# Reshaping an antibody against a cold shock protein

The surface this antibody Fv covers on a cold shock protein from Halobacteria is a sheet of exposed aromatic rings, bordered by acidic residues and a loop carrying a lysine. Every structure and binding effect described here comes from computation, not measurement.

Target: MAKGTVDFFNDTGGYGFIETEDADDDVFFHMEDIGGPDLEEGQELEFEIEQAPKGPRATNVERL

Starting antibody: VH: EVQLVESGGGLVQPGGSLRLSCAASGFTFYDYEIDWVRQAPGKGLEWVADVDDKENLSIYNQRFKGRFTLSVDRSKNTLYLQMNSLRAEDTAVYYCARENSEDPRFEYWGQGTLVTVSS VL: DIQMTQSPSSLSASVGDRVTITCKASQDIYTKLAWYQQKPGKAPKLLIYSASTLQTGVPSRFSGSGSGTDFTLTISSLQPEDFATYYCQQLGSWILTFGQGTKVEIK

Computed backbone of the complex, before any changes:
């Protein structure tokens, strides 16, 4: 279980990146994997890290 | 035969808009990622954006600050790049390329379409 | 973003020379690196992918090596048709980037 904060997200593209000490790179997330409206930079998240072909990706994402 | 054909380039004034097309044949967009890459005259290659139609996901080079938007017309097997608020530095040849998901690489490229942004 | 730095920016060589071009990534990209050749007025052409795998139809004088952050493209015996600009590209991140290019010219 990793923790991090939303560093960046792109509403038009439907994705963002999580900054975390639990990975060397920022962790990609798909906005469909995060429930609820009104996502903001700095939102704290709890998630699992999956290594996808393009890099680390967050799964089982929950807002804290 | 895999082919990618760009079109829609031309002369446009700063602040204007232009929509580029990438028509594909010999494969289905659903099975591949498609990228836009641009090259300013005398300069290197710059990645612009990609779409993964299967994942409903478009990822953009943040340098463009939301001025560019991708959309797919599956019935025409065509990818569009909508470019807004164009600037002189957007002058470039724009290529589309097919990206392989496993062992990533741009194996197939179109011929490019020239966009000139000038007064 | 992962920055890709190519060296040298340009070089001059004679037919038959061994040519070496390097590409350095600002972060570990494992082996997710491709090399392209581009001639004036043409689209880029894929040469090498996954750092060292030769693309179908590319002459065996082209080879690639490296992993992590340091990568090399080698042309074992330069031919007249090899005058071009060469680019590396990392595909080990969600945001893709190219090196600035290396122009290979005849001496």
């Amino acid at each position: 279980m990793a923790k991090g904060t939303v560093d960046f997200f792109n509403d038009t593209g439907g994705y963002g990146f999580i900054e975390t000490e639990d990975a060397d790179d920022d962790v990609f997330f798909h906005m469909e994997d995060i429930g609820g409206p009104d996502l903001e930079e700095g939102q704290e998240l709890e998630f699992e890290i999956e290594q996808a072909p393009k890099g680390p990706r967050a799964t089982n994402v929950e807002r804290l | 035969e895999v082919q990618l054909v760009e079109s829609g380039g031309g002369l446009v004034q700063p602040g204007g808009s232009l929509r580029l097309s990438c028509a594909a044949s010999g494969f289905t967009f659903y099975d591949y990622e498609i990228d836009w890459v641009r090259q300013a005259p005398g300069k290197g290659l710059e990645w612009v954006a990609d779409v993964d139609d299967k994942e409903n996901l478009s990822i953009y080079n943040q340098r463009f600050k939301g001025r560019f938007t991708l959309s797919v017309d599956r019935s025409k097997n065509t990818l569009y790049l909508q470019m807004n608020s164009l600037r002189a530095e957007d002058t470039a040849v724009y290529y589309c390329a097919r990206e392989n998901s496993e062992d990533p690489r741009f194996e197939y490229w179109g011929q490019g379409t020239l966009v000139t942004v000038s007064s | 973003d992962i920055q890709m730095t190519q060296s040298p920016s340009s070089l001059s060589a004679s037919v038959g020379d061994r040519v070496t071009i390097t590409c350095k990534a600002s972060q570990d990209i494992y082996t997710k690196l491709a090399w392209y050749q581009q001639k004036p007025g043409k689209a880029p052409k894929l040469l090498i992918y996954s750092a060292s795998t030769l693309q179908t139809g590319v002459p065996s004088r082209f080879s690639g090596s490296g992993s992590g952050t340091d990568f090399t493209l080698t042309i074992s015996s330069l031919q007249p048709e090899d005058f071009a600009t060469y680019y590396c590209q990392q595909l080990g991140s969600w945001i893709l980037t190219f090196g600035q290019g290396t122009k290979v010219e005849i001496k």

H: and L: mark the antibody's heavy and light chains, each numbered sequentially, and unprefixed residues belong to the target. At the start, H:L57, H:I59 and L:W94 cover the aromatic patch of Y15, F17 and F28, while H:E33, H:D50 and H:E99 form salt bridges with K54. Each variant is made from, and compared with, the best design so far, called the parent.

## H:E55L/H:L57T/L:G92H/L:S93A

Does this variant improve on the parent's binding? No, predicted binding declines.

In the parent, H:L57 lies against Y15, F28 and H30, while H:E55 and L:S93 make backbone hydrogen bonds with H30 and K54, respectively. A small, polar threonine may cover the rings poorly, but the variant cannot be placed reliably, and no single swap can be blamed.

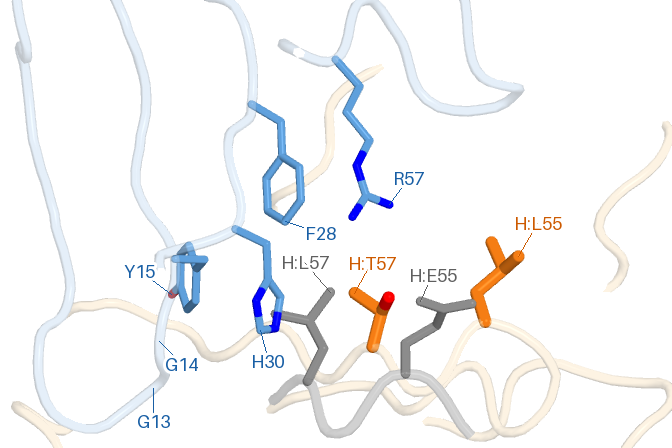
H:L57T and H:E55L near Y15, F28, H30 and R57, with old side chains gray, new ones orange and target residues blue. The close-ups each come from a single predicted structure, whose polar contacts are dashed; the description keeps to bonds found in a majority of the models.

## H:N56D/H:L57P/H:S58K/L:K32L

How do these swaps rate for binding? Most likely harmful, by prediction.

Neighbouring CDR-H2 residues change together, including the leucine on the aromatic patch; the other replaced residues only graze the target. Proline could distort this loop, though there is no dependable structure to check.

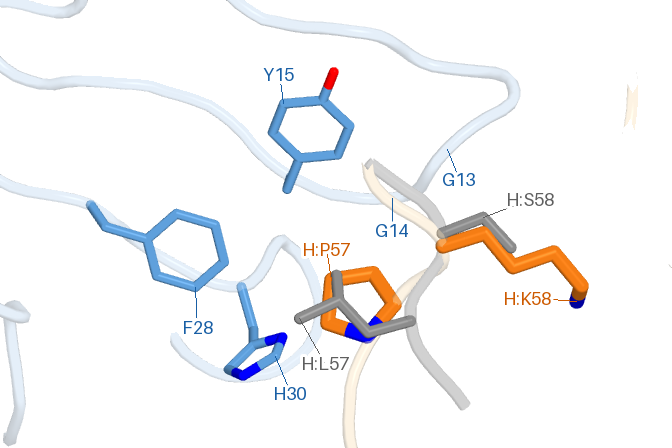
H:L57P and H:S58K beside G13, Y15, F28 and H30.

## L:K32A

Does L:K32A strengthen the antibody's hold? No, modelled binding stays roughly where it was, and the parent is kept.

The lysine only brushes P53, and alanine makes no lasting contact. L:W94 also loses its hydrogen bond to the P56 backbone, apparently at little cost.

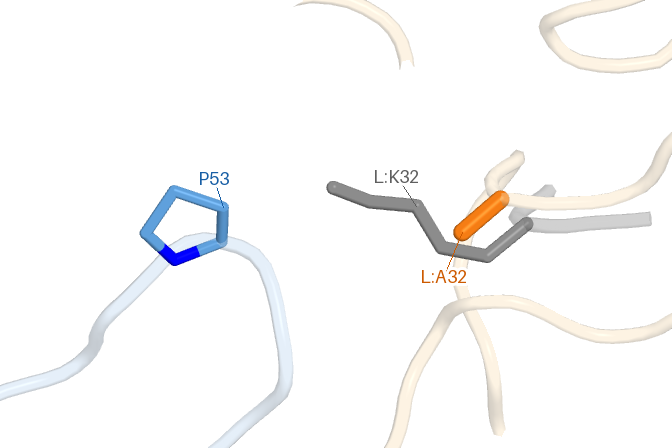
L:K32A next to P53.

## H:E55H/L:G92E

What does this pair do to binding? It is predicted to impair it.

The parent's H:E55 has a backbone hydrogen bond with H30, and L:G92 sits at the edge of K54. Glutamate near lysine sounds attractive, but the loop may need glycine's small size or flexibility. The variant's placement is too uncertain to tell.

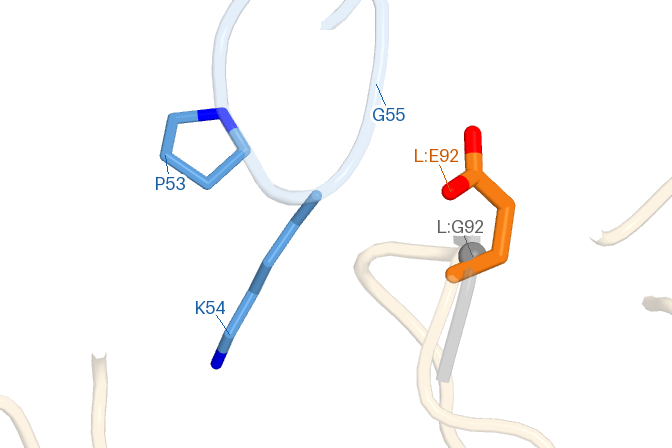
L:G92E with P53, K54 and G55.

## H:N56F/L:G92E

Will the target be held less tightly after these swaps? Yes, less tightly in the prediction.

H:N56 lies just within reach of H30 and E32, a polar setting that may suit phenylalanine poorly. Again no trustworthy arrangement emerges. L:G92E is shared with the previous variant, which makes it a suspect, but it is never tested alone.

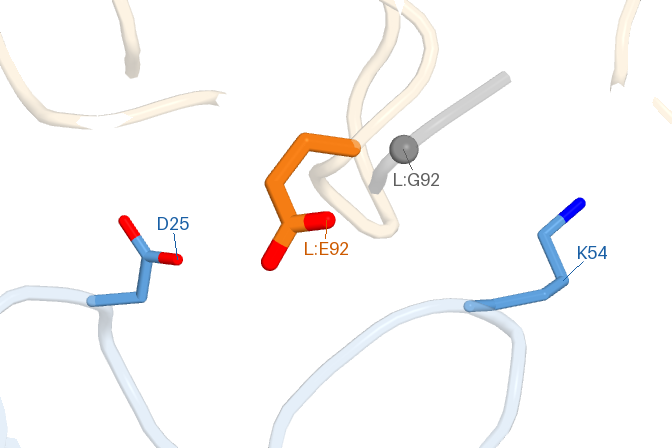
L:G92E with D25 and K54.

## H:E33W/L:S93W

Is a colleague right to think this variant binds more poorly? No, it is predicted to bind more strongly, and it becomes the parent.

H:W33 gives up a salt bridge to rest against K54. L:W93 trades serine's backbone hydrogen bond with K54 for packing against F17, D25, D26 and P56, and H:E55 gains a salt bridge with R57. The broad rings plausibly bury more surface, though this comparison cannot divide the credit.

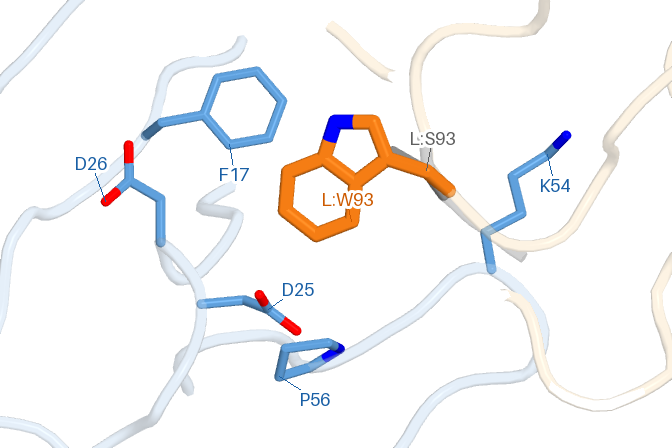
L:S93W among F17, D25, D26, K54 and P56.

## H:L57P

Compared with the new parent, does H:L57P improve binding? No, computed binding declines.

Proline still touches Y15, F28 and H30, but its neighbours suffer. H:E55 loses its salt bridge with R57, and G13 loses both its backbone hydrogen bond with H:S58 and its packing with H:Y60. Proline's constrained backbone probably shifts CDR-H2, outweighing a new hydrogen bond from L:W93 to the D26 backbone.

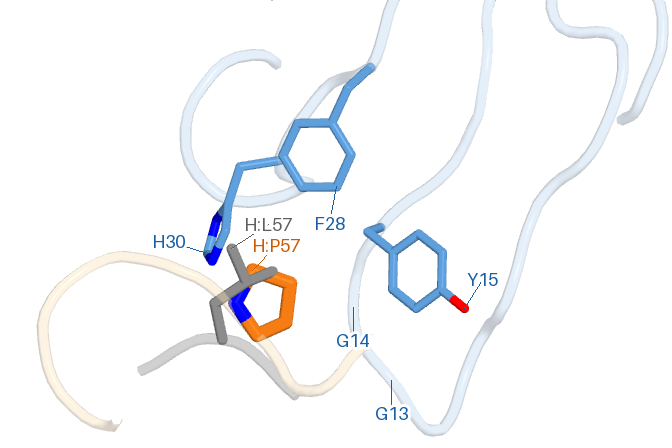
H:L57P with G13, G14, Y15, F28 and H30.

## H:E55D/H:N56R/H:E99Q/L:W94Q

How should this set of swaps be rated? As very harmful, the prediction suggests.

In the parent, L:W94 spans F17, F28 and the stretch from A52 to R57, a surface glutamine is unlikely to fill. H:E99Q removes a charge paired with K54, H:E55D shortens the partner of R57, and H:N56R alters a marginal contact. With no reliable placement, their effects remain inseparable.

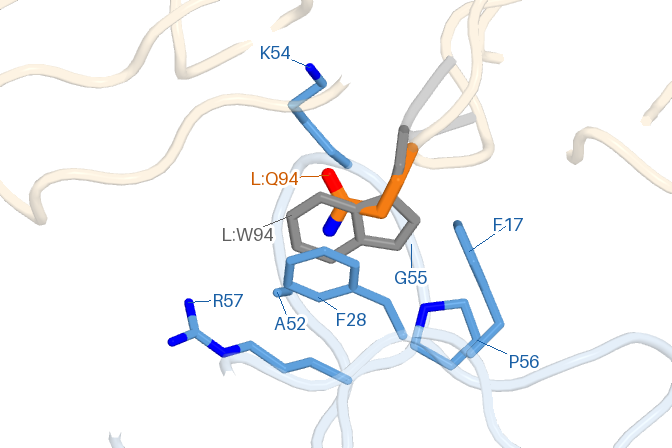
L:W94Q amid F17, F28, A52, K54, P56 and R57.

## L:L96W

Does L:L96W tighten the hold on the target? Yes, it greatly strengthens predicted binding and is carried forward.

Leucine hardly reaches K54, whereas tryptophan lies against it. An aromatic face suits both lysine's hydrocarbon stem and its positive tip, which may explain the gain. Packing also appears between H:E55 and H30, H:L57 and G14, and H:P104 and P53, while some on G13, D26 and A52 is lost.

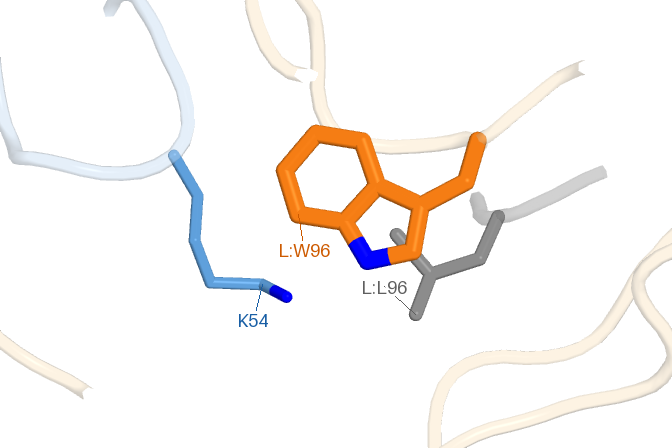
L:L96W beside K54.

## H:E99Q/L:W93F

What happens to binding with these swaps? It is severely impaired in the model.

H:Q99 loses the salt bridge with K54 and finds no stable replacement. L:F93 keeps P56 and gains a backbone hydrogen bond with K54, but lets go of F17, D25 and the D26 backbone. Phenylalanine is smaller than tryptophan and lacks its ring NH, so lost reach, lost charge or both could be responsible.

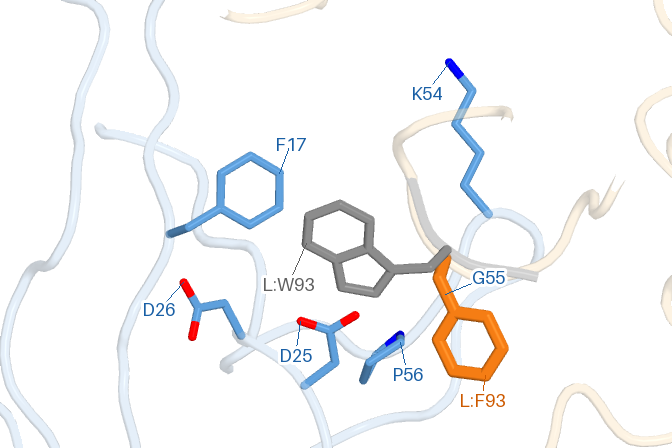
L:W93F with F17, D25, D26, K54 and P56.

## H:E102W

Will H:E102W loosen the grip? Yes, the target is expected to be held far less tightly.

Tryptophan settles against P53, which glutamate only skims. However, H:L57 comes away from Y15, and L:K32 loses a hydrogen bond to the P53 backbone. The bulk may nudge the interface out of position, though these contacts do not fully explain so large a drop.

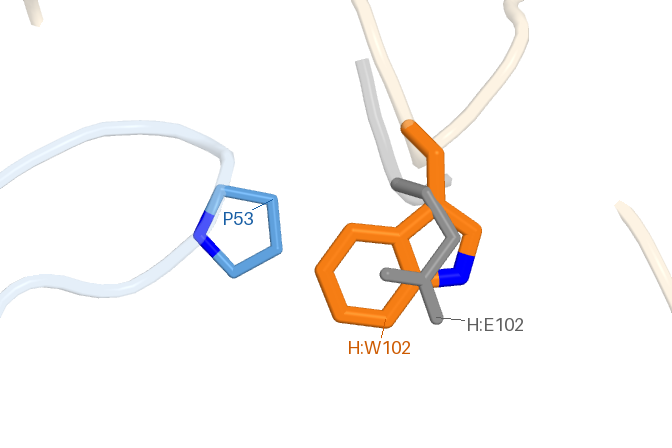
H:E102W next to P53.

## H:N56R/H:I59L/H:S101E/L:Q27S

Does this variant bind more weakly than the parent, as a colleague suspects? No, its computed binding is stronger, and it becomes the parent.

Where asparagine made only glancing contact, H:R56 reaches E32 to form a salt bridge. L:S27 hydrogen-bonds to D25, which the parent's glutamine scarcely meets. H:L59 keeps the packing on Y15 and F28, and H:E101 stays at the fringe of P53. The new polar contacts are plausible contributors, but none of these swaps is isolated.

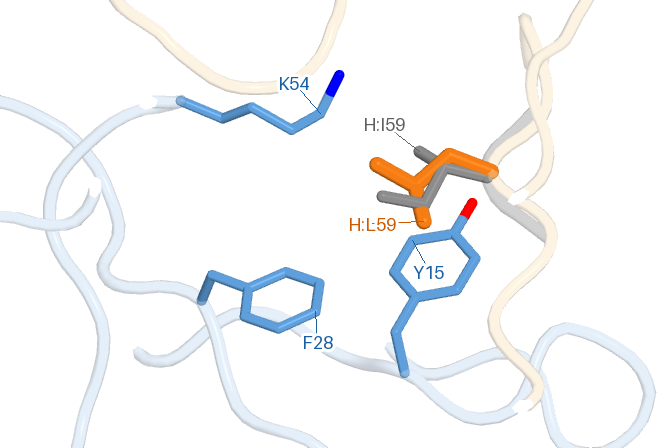
H:I59L with Y15, F28 and K54.

## H:E102S

Is binding any better with H:E102S? No, it is predicted to be on a par, so the parent stays.

Serine, like glutamate, only grazes P53. The charge here seems dispensable, which suggests that the earlier tryptophan's problem is its size.

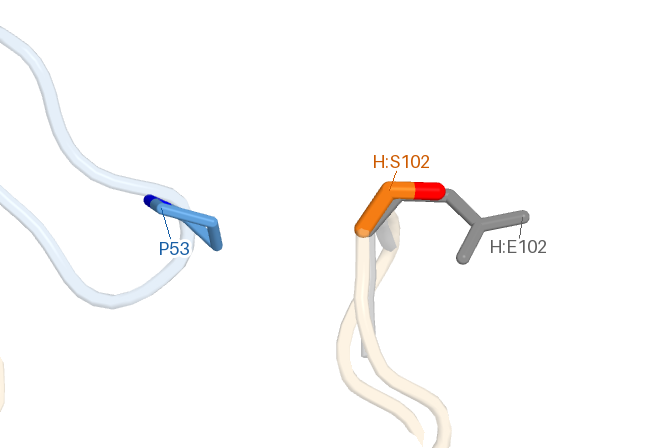
H:E102S next to P53.

## H:P104L/L:S27I

How does this pair rate as a change to binding? Probably harmful, according to the model.

H:L104 contacts K54 instead of P53, and L:I27 has no hydroxyl to bond with D25. H:Q62 also loses a hydrogen bond to Y15, although L:K32 regains one to the P53 backbone. Losing either proline's rigidity or serine's polarity could account for the decline.

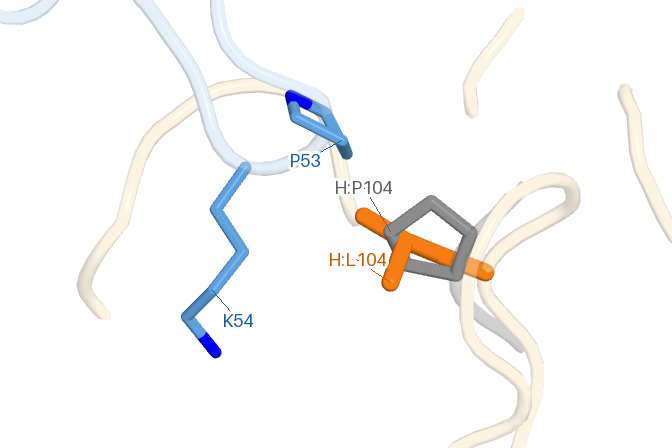
H:P104L beside P53 and K54.

## H:W33E

Does returning to glutamate strengthen the hold? No, predicted binding becomes far weaker.

H:E33 restores the salt bridge and still lies against K54, but H:P104 loses its packing on P53. This reversal isolates the value of H:W33. With H:D50 and H:E99 already pairing with the lysine, an aromatic cover seems worth more than another acid.

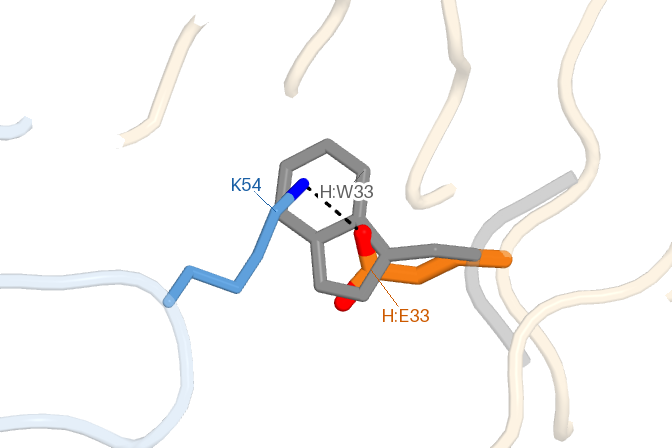
H:W33E beside K54.

## H:W33M/H:L57Q/L:S27T/L:G92S

What do these swaps do to binding? They are predicted to impair it greatly.

Methionine removes the ring over K54, and glutamine puts a polar group where leucine meets G14, F28 and H30. The light-chain swaps enlarge the partner of D25 and the glycine near K54. Losing H:W33 is a likely contributor, but no credible bound structure is available to confirm it.

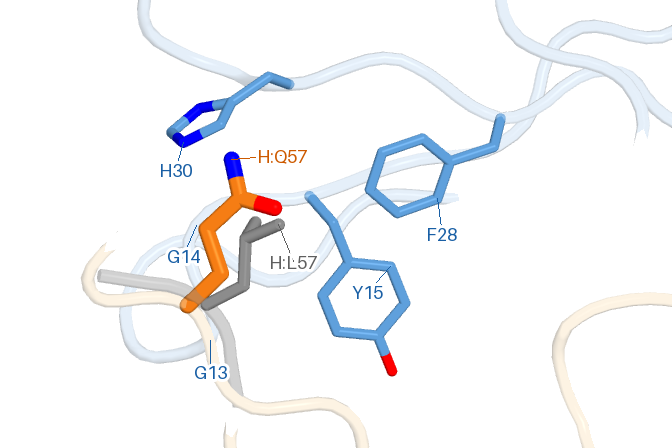
H:L57Q, laid onto the parent's pose, with G13, G14, Y15, F28 and H30.

## What the target wants

The best design carries H:E33W/H:N56R/H:I59L/H:S101E/L:Q27S/L:S93W/L:L96W. It is predicted to bind far better than the start, with a confidently modelled interface.

Final antibody: VH: EVQLVESGGGLVQPGGSLRLSCAASGFTFYDYWIDWVRQAPGKGLEWVADVDDKERLSLYNQRFKGRFTLSVDRSKNTLYLQMNSLRAEDTAVYYCARENEEDPRFEYWGQGTLVTVSS VL: DIQMTQSPSSLSASVGDRVTITCKASSDIYTKLAWYQQKPGKAPKLLIYSASTLQTGVPSRFSGSGSGTDFTLTISSLQPEDFATYYCQQLGWWIWTFGQGTKVEIK

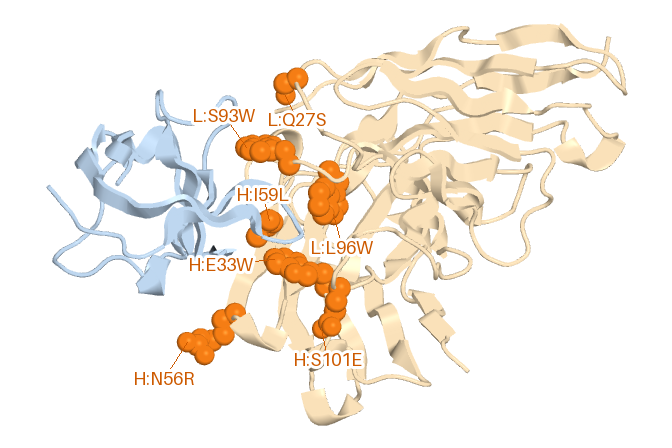
The final complex, with the target pale blue, the antibody pale orange and side chains that differ from the start as orange spheres.

The predictions favor surrounding K54 with both rings and acids: H:W33 and L:W96, each supported by a single swap, alongside H:D50 and H:E99. Over the aromatic patch they favor hydrophobic H:L57 and H:L59, with the broad rings of L:W93 and L:W94 bridging F17 and P56. At the acidic rim, positive H:R56 meets E32 and polar L:S27 meets D25. Apart from H:L57, these patch and rim choices rest on contacts and combined swaps, so they are less certain.

The predictions argue against proline in place of H:L57, an acid in place of H:W33 and tryptophan in place of H:E102. More tentatively, they favor leaving L:G92 and H:E99 alone, since every variant that changes either fares worse.